Side-chain substitutions in a minibinder against TsaE

TsaE is a bacterial protein that helps make threonylcarbamoyladenosine, a modified nucleoside in tRNA.

Target sequence: MKNRGWVKFTKSEEETRKIGRAIGKGLLPGDIICLVGELGSGKTTITQGIAQGLGVRGSVSSATFKLINEYKGRIPVYHFDLFRLDKLSEVEELGYREYFYNQGVTIIEWAEKMRPLWPEKRMEIELKIISENNREIKITNLIGREINVNGNSGNRDIN

Starting binder, 63 residues: MTKEEELEELEEFLSDYREGKQYYLNQLKKNPSGVSAKKAKRIIKVLDRLISNTTEEYKKVAQ

Structure prediction before any mutation:
Amino acid sequence: MKNRGWVKFTKSEEETRKIGRAIGKGLLPGDIICLVGELGSGKTTITQGIAQGLGVRGSVSSATFKLINEYKGRIPVYHFDLFRLDKLSEVEELGYREYFYNQGVTIIEWAEKMRPLWPEKRMEIELKIISENNREIKITNLIGREINVNGNSGNRDIN
Amino acid sequence: MTKEEELEELEEFLSDYREGKQYYLNQLKKNPSGVSAKKAKRIIKVLDRLISNTTEEYKKVAQ
């Protein structure tokens, strides 16, 4: 059993991105990352880090207008942004199952919009704004194997 | 948020959704069948619904 919880604090976008990079280095095909947090909490920033850790070389930007961005790292990376969706039926219509059960990693911004559909094996990352440049990042790893979540910032192991 | 600021935000959403739709329409022109086309059609359908809903919200705010 390799499920673990962490609470981390960051003082800049780069620190948040570093946590994402550590996570991305450990991801395998089929892994699903659920991002939760208010507007401006750093969901796209940590997504950039995760994509970098997966070896994505190009620009990683908001998926808000395309709803799903696809990137190429060492494996495919599927980036969902559900901000604009208000109904579960809209998430179903996107055909999310095709991405979840594919050879890539899925990273979902505003994942609470599809909470009833969250897979059993997932990583949950909740970002909270503490102050202008400070964030609290709560990570719950339910993937079932160890994943390094260390950046060079304050560490607190909930276990 | 003022009424004018709210309308401007909704216009930005509409512009974004139409840009996203155009992206997928272009993908369909290049690859009109297969798995890629099926994905694009699903996403366009969702974007059309978002455009419709946002247009209605714009009308409500503009009253």

The site on TsaE included a loop bearing Phe65, Lys66 and Leu67, the adjoining strand residues Ile68 and Glu70, and a second loop with Arg84 and Leu85. Beside these lay a helical stretch containing Glu90, Glu93, Leu94, Glu98 and Tyr99. The binder met this surface with two helices.

All structures and outcomes here were predicted by computation, and none was measured. Each variant was made from the best binder so far, called the parent, and compared with it.

The first variant, F13I, ranked better than the starting design and became the parent. Phe13, in the binder's first helix, had rested against the target's Arg84, and isoleucine did the same. A smaller, branched side chain may fit there more comfortably, although the unchanged contact does not explain the gain.

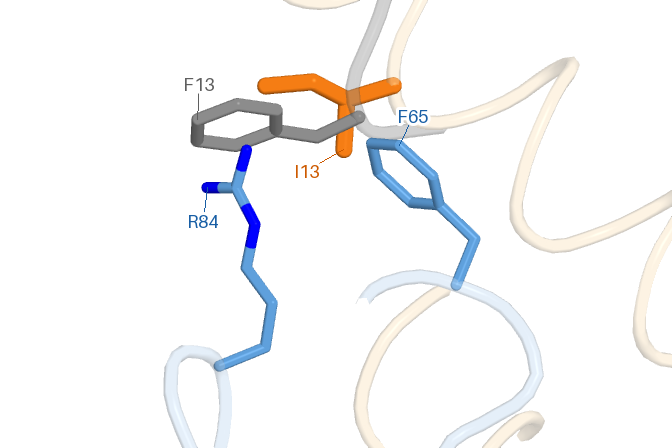
F13I near the target's Phe65 and Arg84, with the old side chain gray, the new one orange and target residues blue. Dashes in these pictures mark polar contacts in a single prediction; a bond that most other predictions lack is treated as absent in the text.

I43R, in the second helix, ranked far worse. Ile43 had lain against the target's Ile68, whereas the arginine variant could not be placed reliably on TsaE. A long, charged side chain was probably ill suited to this hydrophobic contact, and isoleucine stayed.

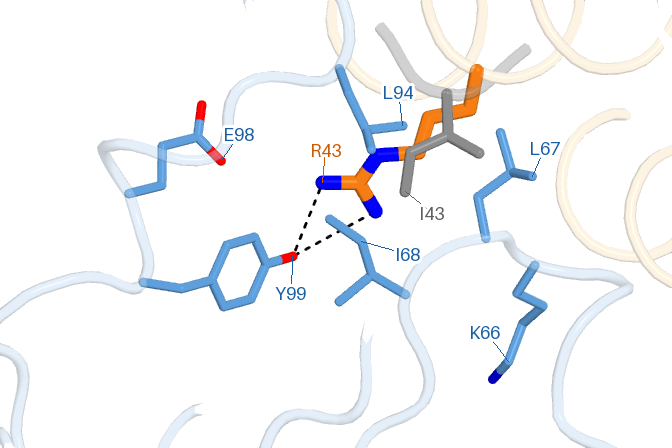
I43R with the target's Leu67, Ile68, Leu94 and Tyr99.

Combining Y23Q with L47F also gave a far worse ranking. In the parent, Tyr23 leaned on the target's Lys66 and Leu47 on its Leu67; the variant had no dependable binding arrangement. Glutamine removed an aromatic surface and phenylalanine added bulk, and either could have been responsible. Both were discarded.

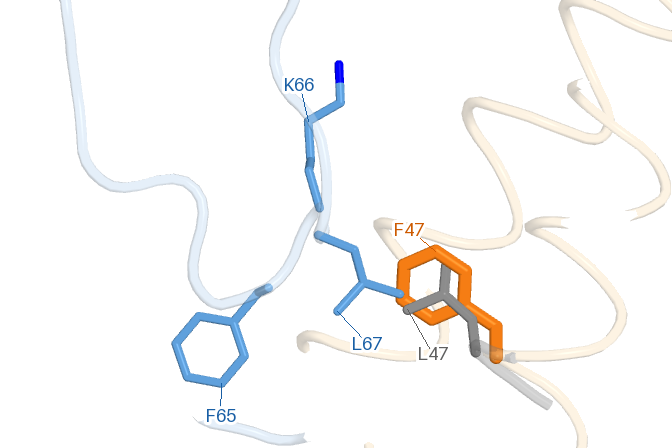
L47F beside the target's Phe65, Lys66 and Leu67.

The variant carrying K39F and N53Y ranked far worse and was dropped. The binder's Lys39 had touched the target's Tyr99, while Asn53 had no consistent partner. With both aromatic replacements, the binder's position became uncertain. Losing a positive charge near the target's Glu70 and Glu98 is a plausible cause, though the tyrosine may have contributed.

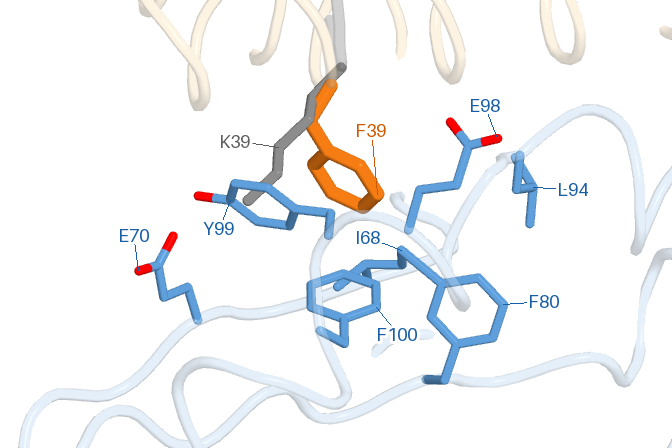
K39F among the target's Ile68, Glu70, Glu98 and Tyr99.

D16V and Y24W together ranked far below the parent. Asp16 had lain against the target's Phe65, and Tyr24 had hydrogen-bonded to the backbone of the target's Lys66 and Ile68. No convincing complex emerged, and neither substitution was kept. Tryptophan is larger and lacks the tyrosine hydroxyl, which may have disrupted those bonds, but its effect was not separated from that of valine.

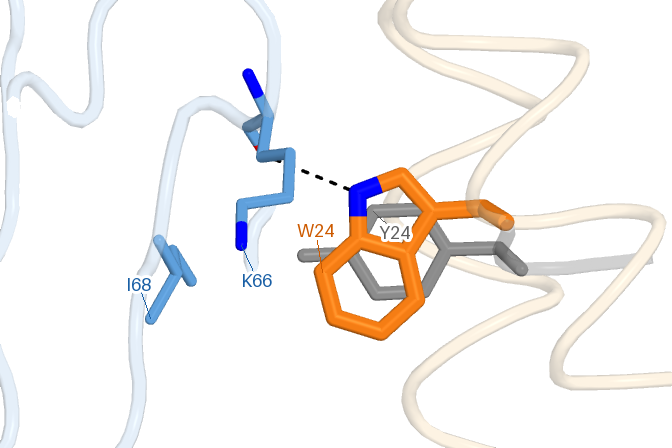
Y24W next to the target's Lys66 and Ile68.

K39R with R49K ranked far better, and the pair was carried forward. Where the binder's Lys39 had only touched the target's Tyr99, arginine kept that contact and added salt bridges to Glu70 and Glu98. Lys49 preserved the salt bridge that Arg49 had made with the target's Glu93 and also rested against that residue. The broad guanidinium group of Arg39, able to engage two carboxylates, is the likelier source of the gain, although the substitutions were made together.

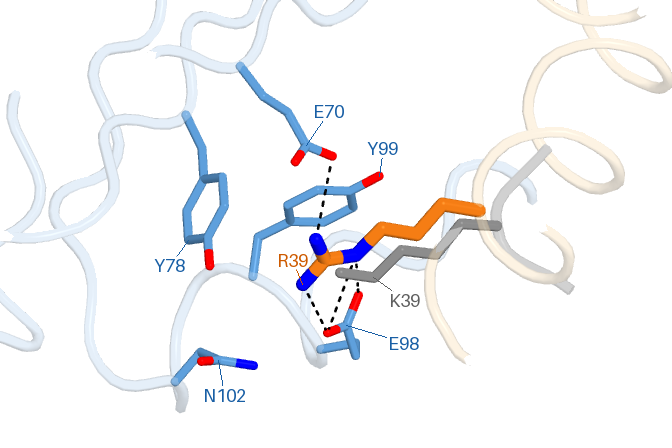
K39R with the target's Glu70, Glu98 and Tyr99.

The pairing of R42L and N53Q ranked worse and was set aside. The binder's Arg42 had made a salt bridge to the target's Glu98, a hydrogen bond to the Leu94 backbone, and close contact with Leu94 and Gly95. Leucine retained only the nonpolar contact with Leu94. Gln53 formed a hydrogen bond to the target's Glu90, which Asn53 had merely grazed, but this apparently did not compensate.

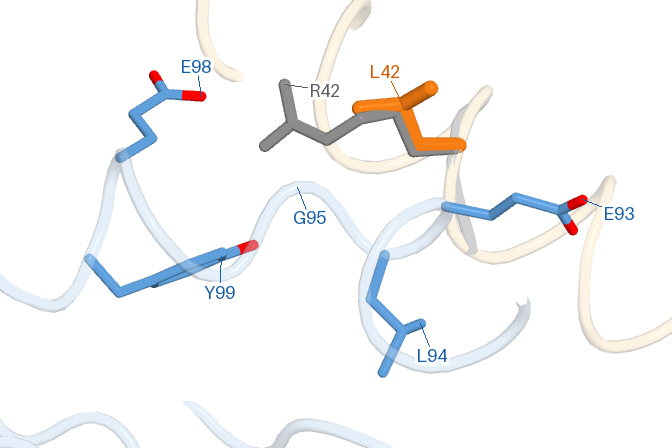
R42L beside the target's Leu94, Gly95 and Glu98.

A variant with G20L and R39I ranked far worse, leaving the parent unchanged. Gly20 had only brushed the target's Phe65 and Lys66, while Arg39 had bridged its Glu70 and Glu98. The new binder found no reliable placement. Isoleucine cannot form salt bridges, and leucine may have crowded the loop, so there were two possible causes.

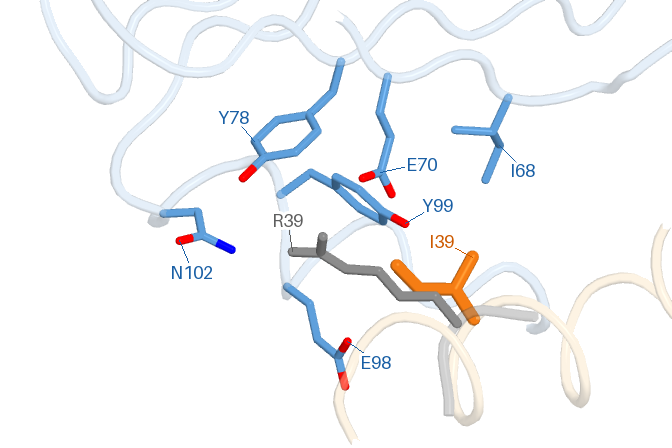
R39I near the target's Glu70, Glu98 and Tyr99.

With Y17L and Y23F, the design ranked better and became the new parent. Tyr17 had lain against the target's Arg84, whereas Leu17 met Phe65, a natural partner for a hydrophobic side chain. Phe23 kept the contact that Tyr23 had made with the target's Lys66, suggesting that the hydroxyl was dispensable there. The gain cannot be assigned to either substitution alone.

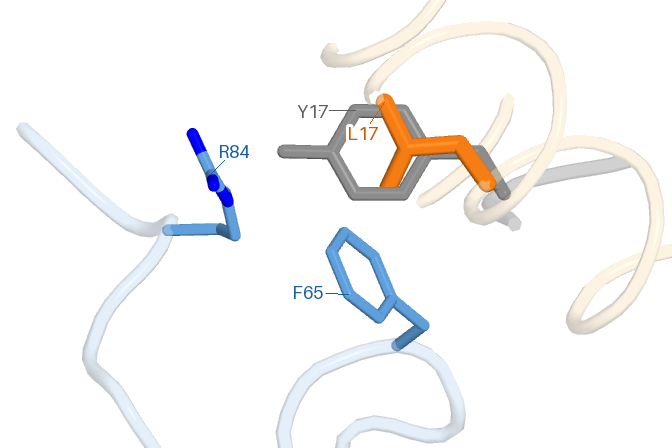
Y17L with the target's Phe65 and Arg84.

L17A combined with R42Q ranked far worse and was not retained. Alanine lost the contact between Leu17 and the target's Phe65. Gln42 only skimmed the target's Glu93, Leu94 and Gly95, without the arginine's salt bridge or backbone hydrogen bond. Elsewhere, the binder's Arg39 lost its bridge to Glu98, and its Leu50 lost contact with Leu67. New contacts from the binder's Asp16 to Arg84 (a salt bridge) and from its Glu19 to Phe65 seemingly could not offset the weakening of both helices' hold.

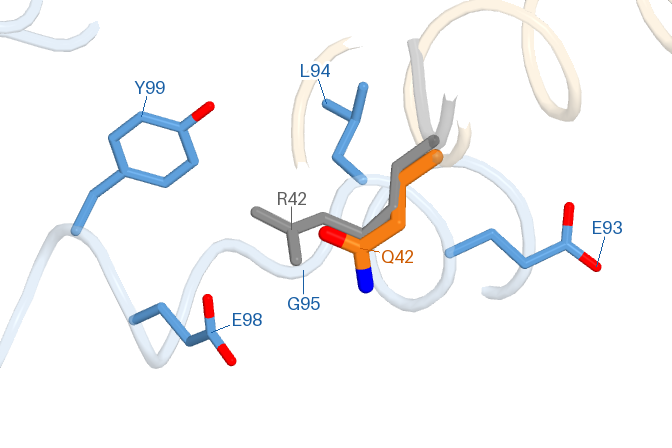
R42Q beside the target's Glu93, Leu94, Gly95 and Glu98.

Introducing Y24N and L47N produced a worse ranking, and the parent stood. Asn24 scarcely reached the target's Lys66 and made neither of the tyrosine's backbone hydrogen bonds. Asn47 traded the leucine's contact with the target's Leu67 for a hydrogen bond to the Phe65 backbone. One new polar bond was probably poor compensation for these losses.

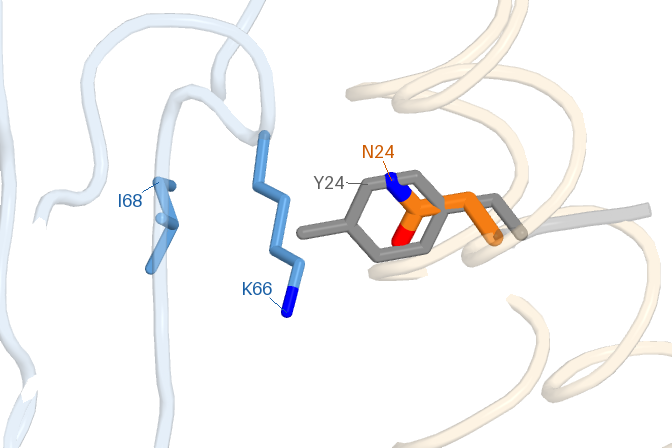
Y24N near the target's Lys66 and Ile68.

The I13L and L50A variant ranked far worse and was discarded. Leu13 still touched the target's Arg84, as isoleucine had. Leu50, however, had nestled against the target's Leu67, Arg84 and Leu85, and alanine made no lasting contact. The binder's Leu17 also lost touch with Phe65. An unfilled hydrophobic space at position 50 is the most evident explanation, though I13L may have played a part.

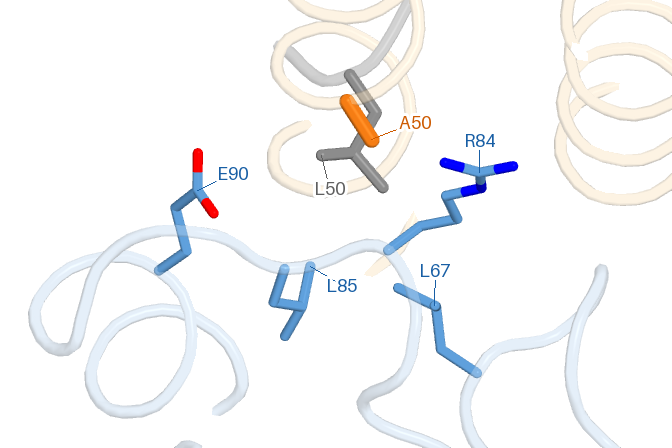
L50A among the target's Leu67, Arg84 and Leu85.

G20L together with Y24F ranked far worse than the parent, which was kept. The variant had no trustworthy position on TsaE. Phenylalanine lacks the hydroxyl with which Tyr24 could bond to the backbone of the target's Lys66 and Ile68. Leucine again added bulk where glycine had lightly touched the target's Phe65 and Lys66. Either change could account for the result.

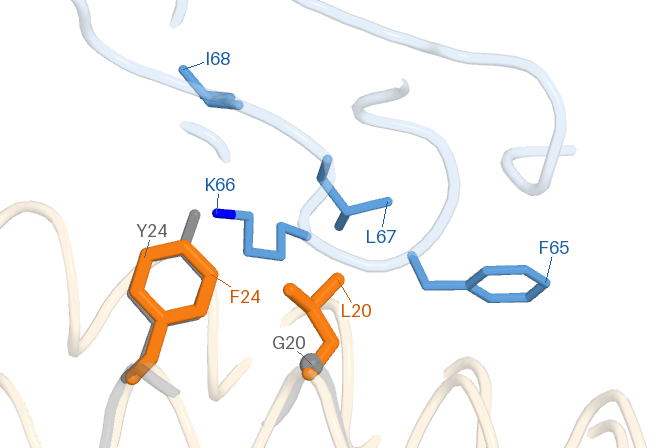
Y24F and G20L, with the variant laid onto the earlier design's pose, beside the target's Phe65, Lys66, Leu67 and Ile68.

D16F with I43L ranked about level with the parent and was not adopted. Phe16 touched the target's Phe65, as aspartate had, and Leu43 kept the isoleucine's contacts with Leu67 and Ile68. The binder's Arg42 no longer rested against Leu94. Unlike arginine, leucine preserved the hydrophobic character of position 43, which may explain why it was tolerated.

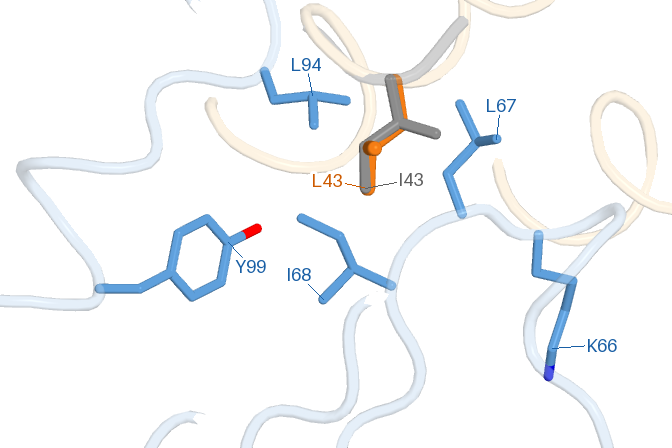
I43L with the target's Leu67, Ile68 and Leu94.

On its own, R39Q ranked worse, so arginine remained. Glutamine still touched the target's Tyr99 but lost the salt bridges to Glu70 and Glu98. The binder's Arg42 also lost its hydrogen bond to the Leu94 backbone and its contact with Gly95. This single substitution suggests that Arg39 both paired with the acidic patch and helped seat the second helix.

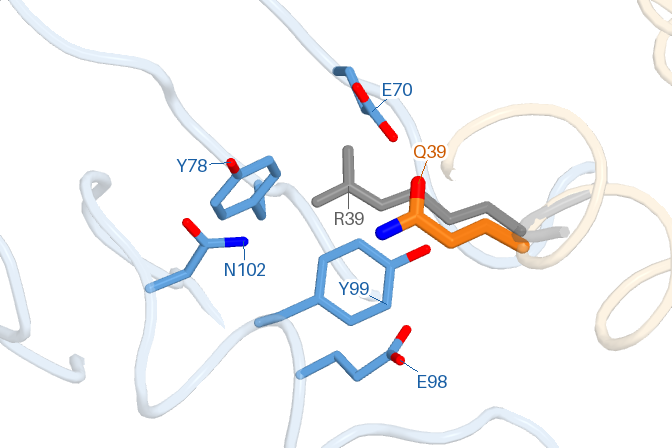
R39Q near the target's Glu70, Glu98 and Tyr99.

R42Y and V46R in combination ranked far worse and were rejected. Val46 had sat against the target's Leu67, Glu93 and Leu94, close to Arg42 and its salt bridge to the target's Glu98. The variant yielded no well-defined complex. Tyrosine removed that charge pairing, while arginine put a large, charged group in a compact, largely nonpolar space; both changes may have hurt.

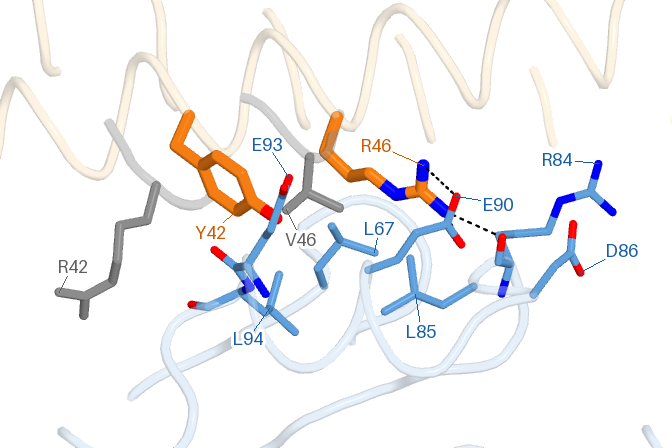
R42Y and V46R with the target's Leu67, Glu90, Glu93 and Leu94.

The best design overall therefore carried F13I, Y17L, Y23F, K39R and R49K. It ranked far better than the starting binder, and its interface was predicted with confidence.

Final sequence: MTKEEELEELEEILSDLREGKQFYLNQLKKNPSGVSAKRAKRIIKVLDKLISNTTEEYKKVAQ

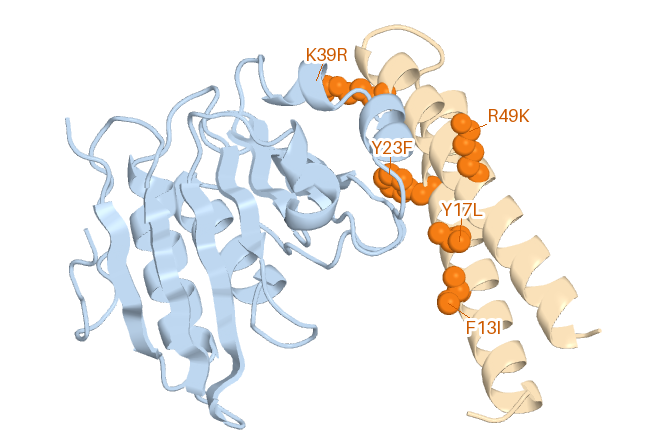
The final complex, with the target pale blue, the binder pale orange and side chains that differ from the start shown as orange spheres.

Against this site, the predictions favor a hydrophobic center bordered by positive charges. On the binder's second helix, Ile43, Val46, Leu47 and Leu50 covered the target's Leu67 and its neighbors Ile68, Leu85 and Leu94, and medium-sized aliphatic side chains appear to suit these positions. Arginine is favored at binder position 39, for the target's Glu70 and Glu98, and at 42, for Glu98 and the Leu94 backbone. Lysine at 49 served to pair with the target's Glu93.

On the first helix, the predictions favor Tyr24 for bonding to the target's backbone at Lys66 and Ile68, and Ile13 against Arg84. They also support leucine at binder position 17 against Phe65, an aromatic ring at 23 against Lys66, and glycine at 20. They argue against placing charges in the hydrophobic center, shortening Leu17 or Leu50, adding bulk at 20 or 47, and replacing Tyr24 or either arginine at 39 and 42. Most of these preferences come from paired substitutions, so the evidence is firmest for positions 13, 39 and 43, which were each changed alone.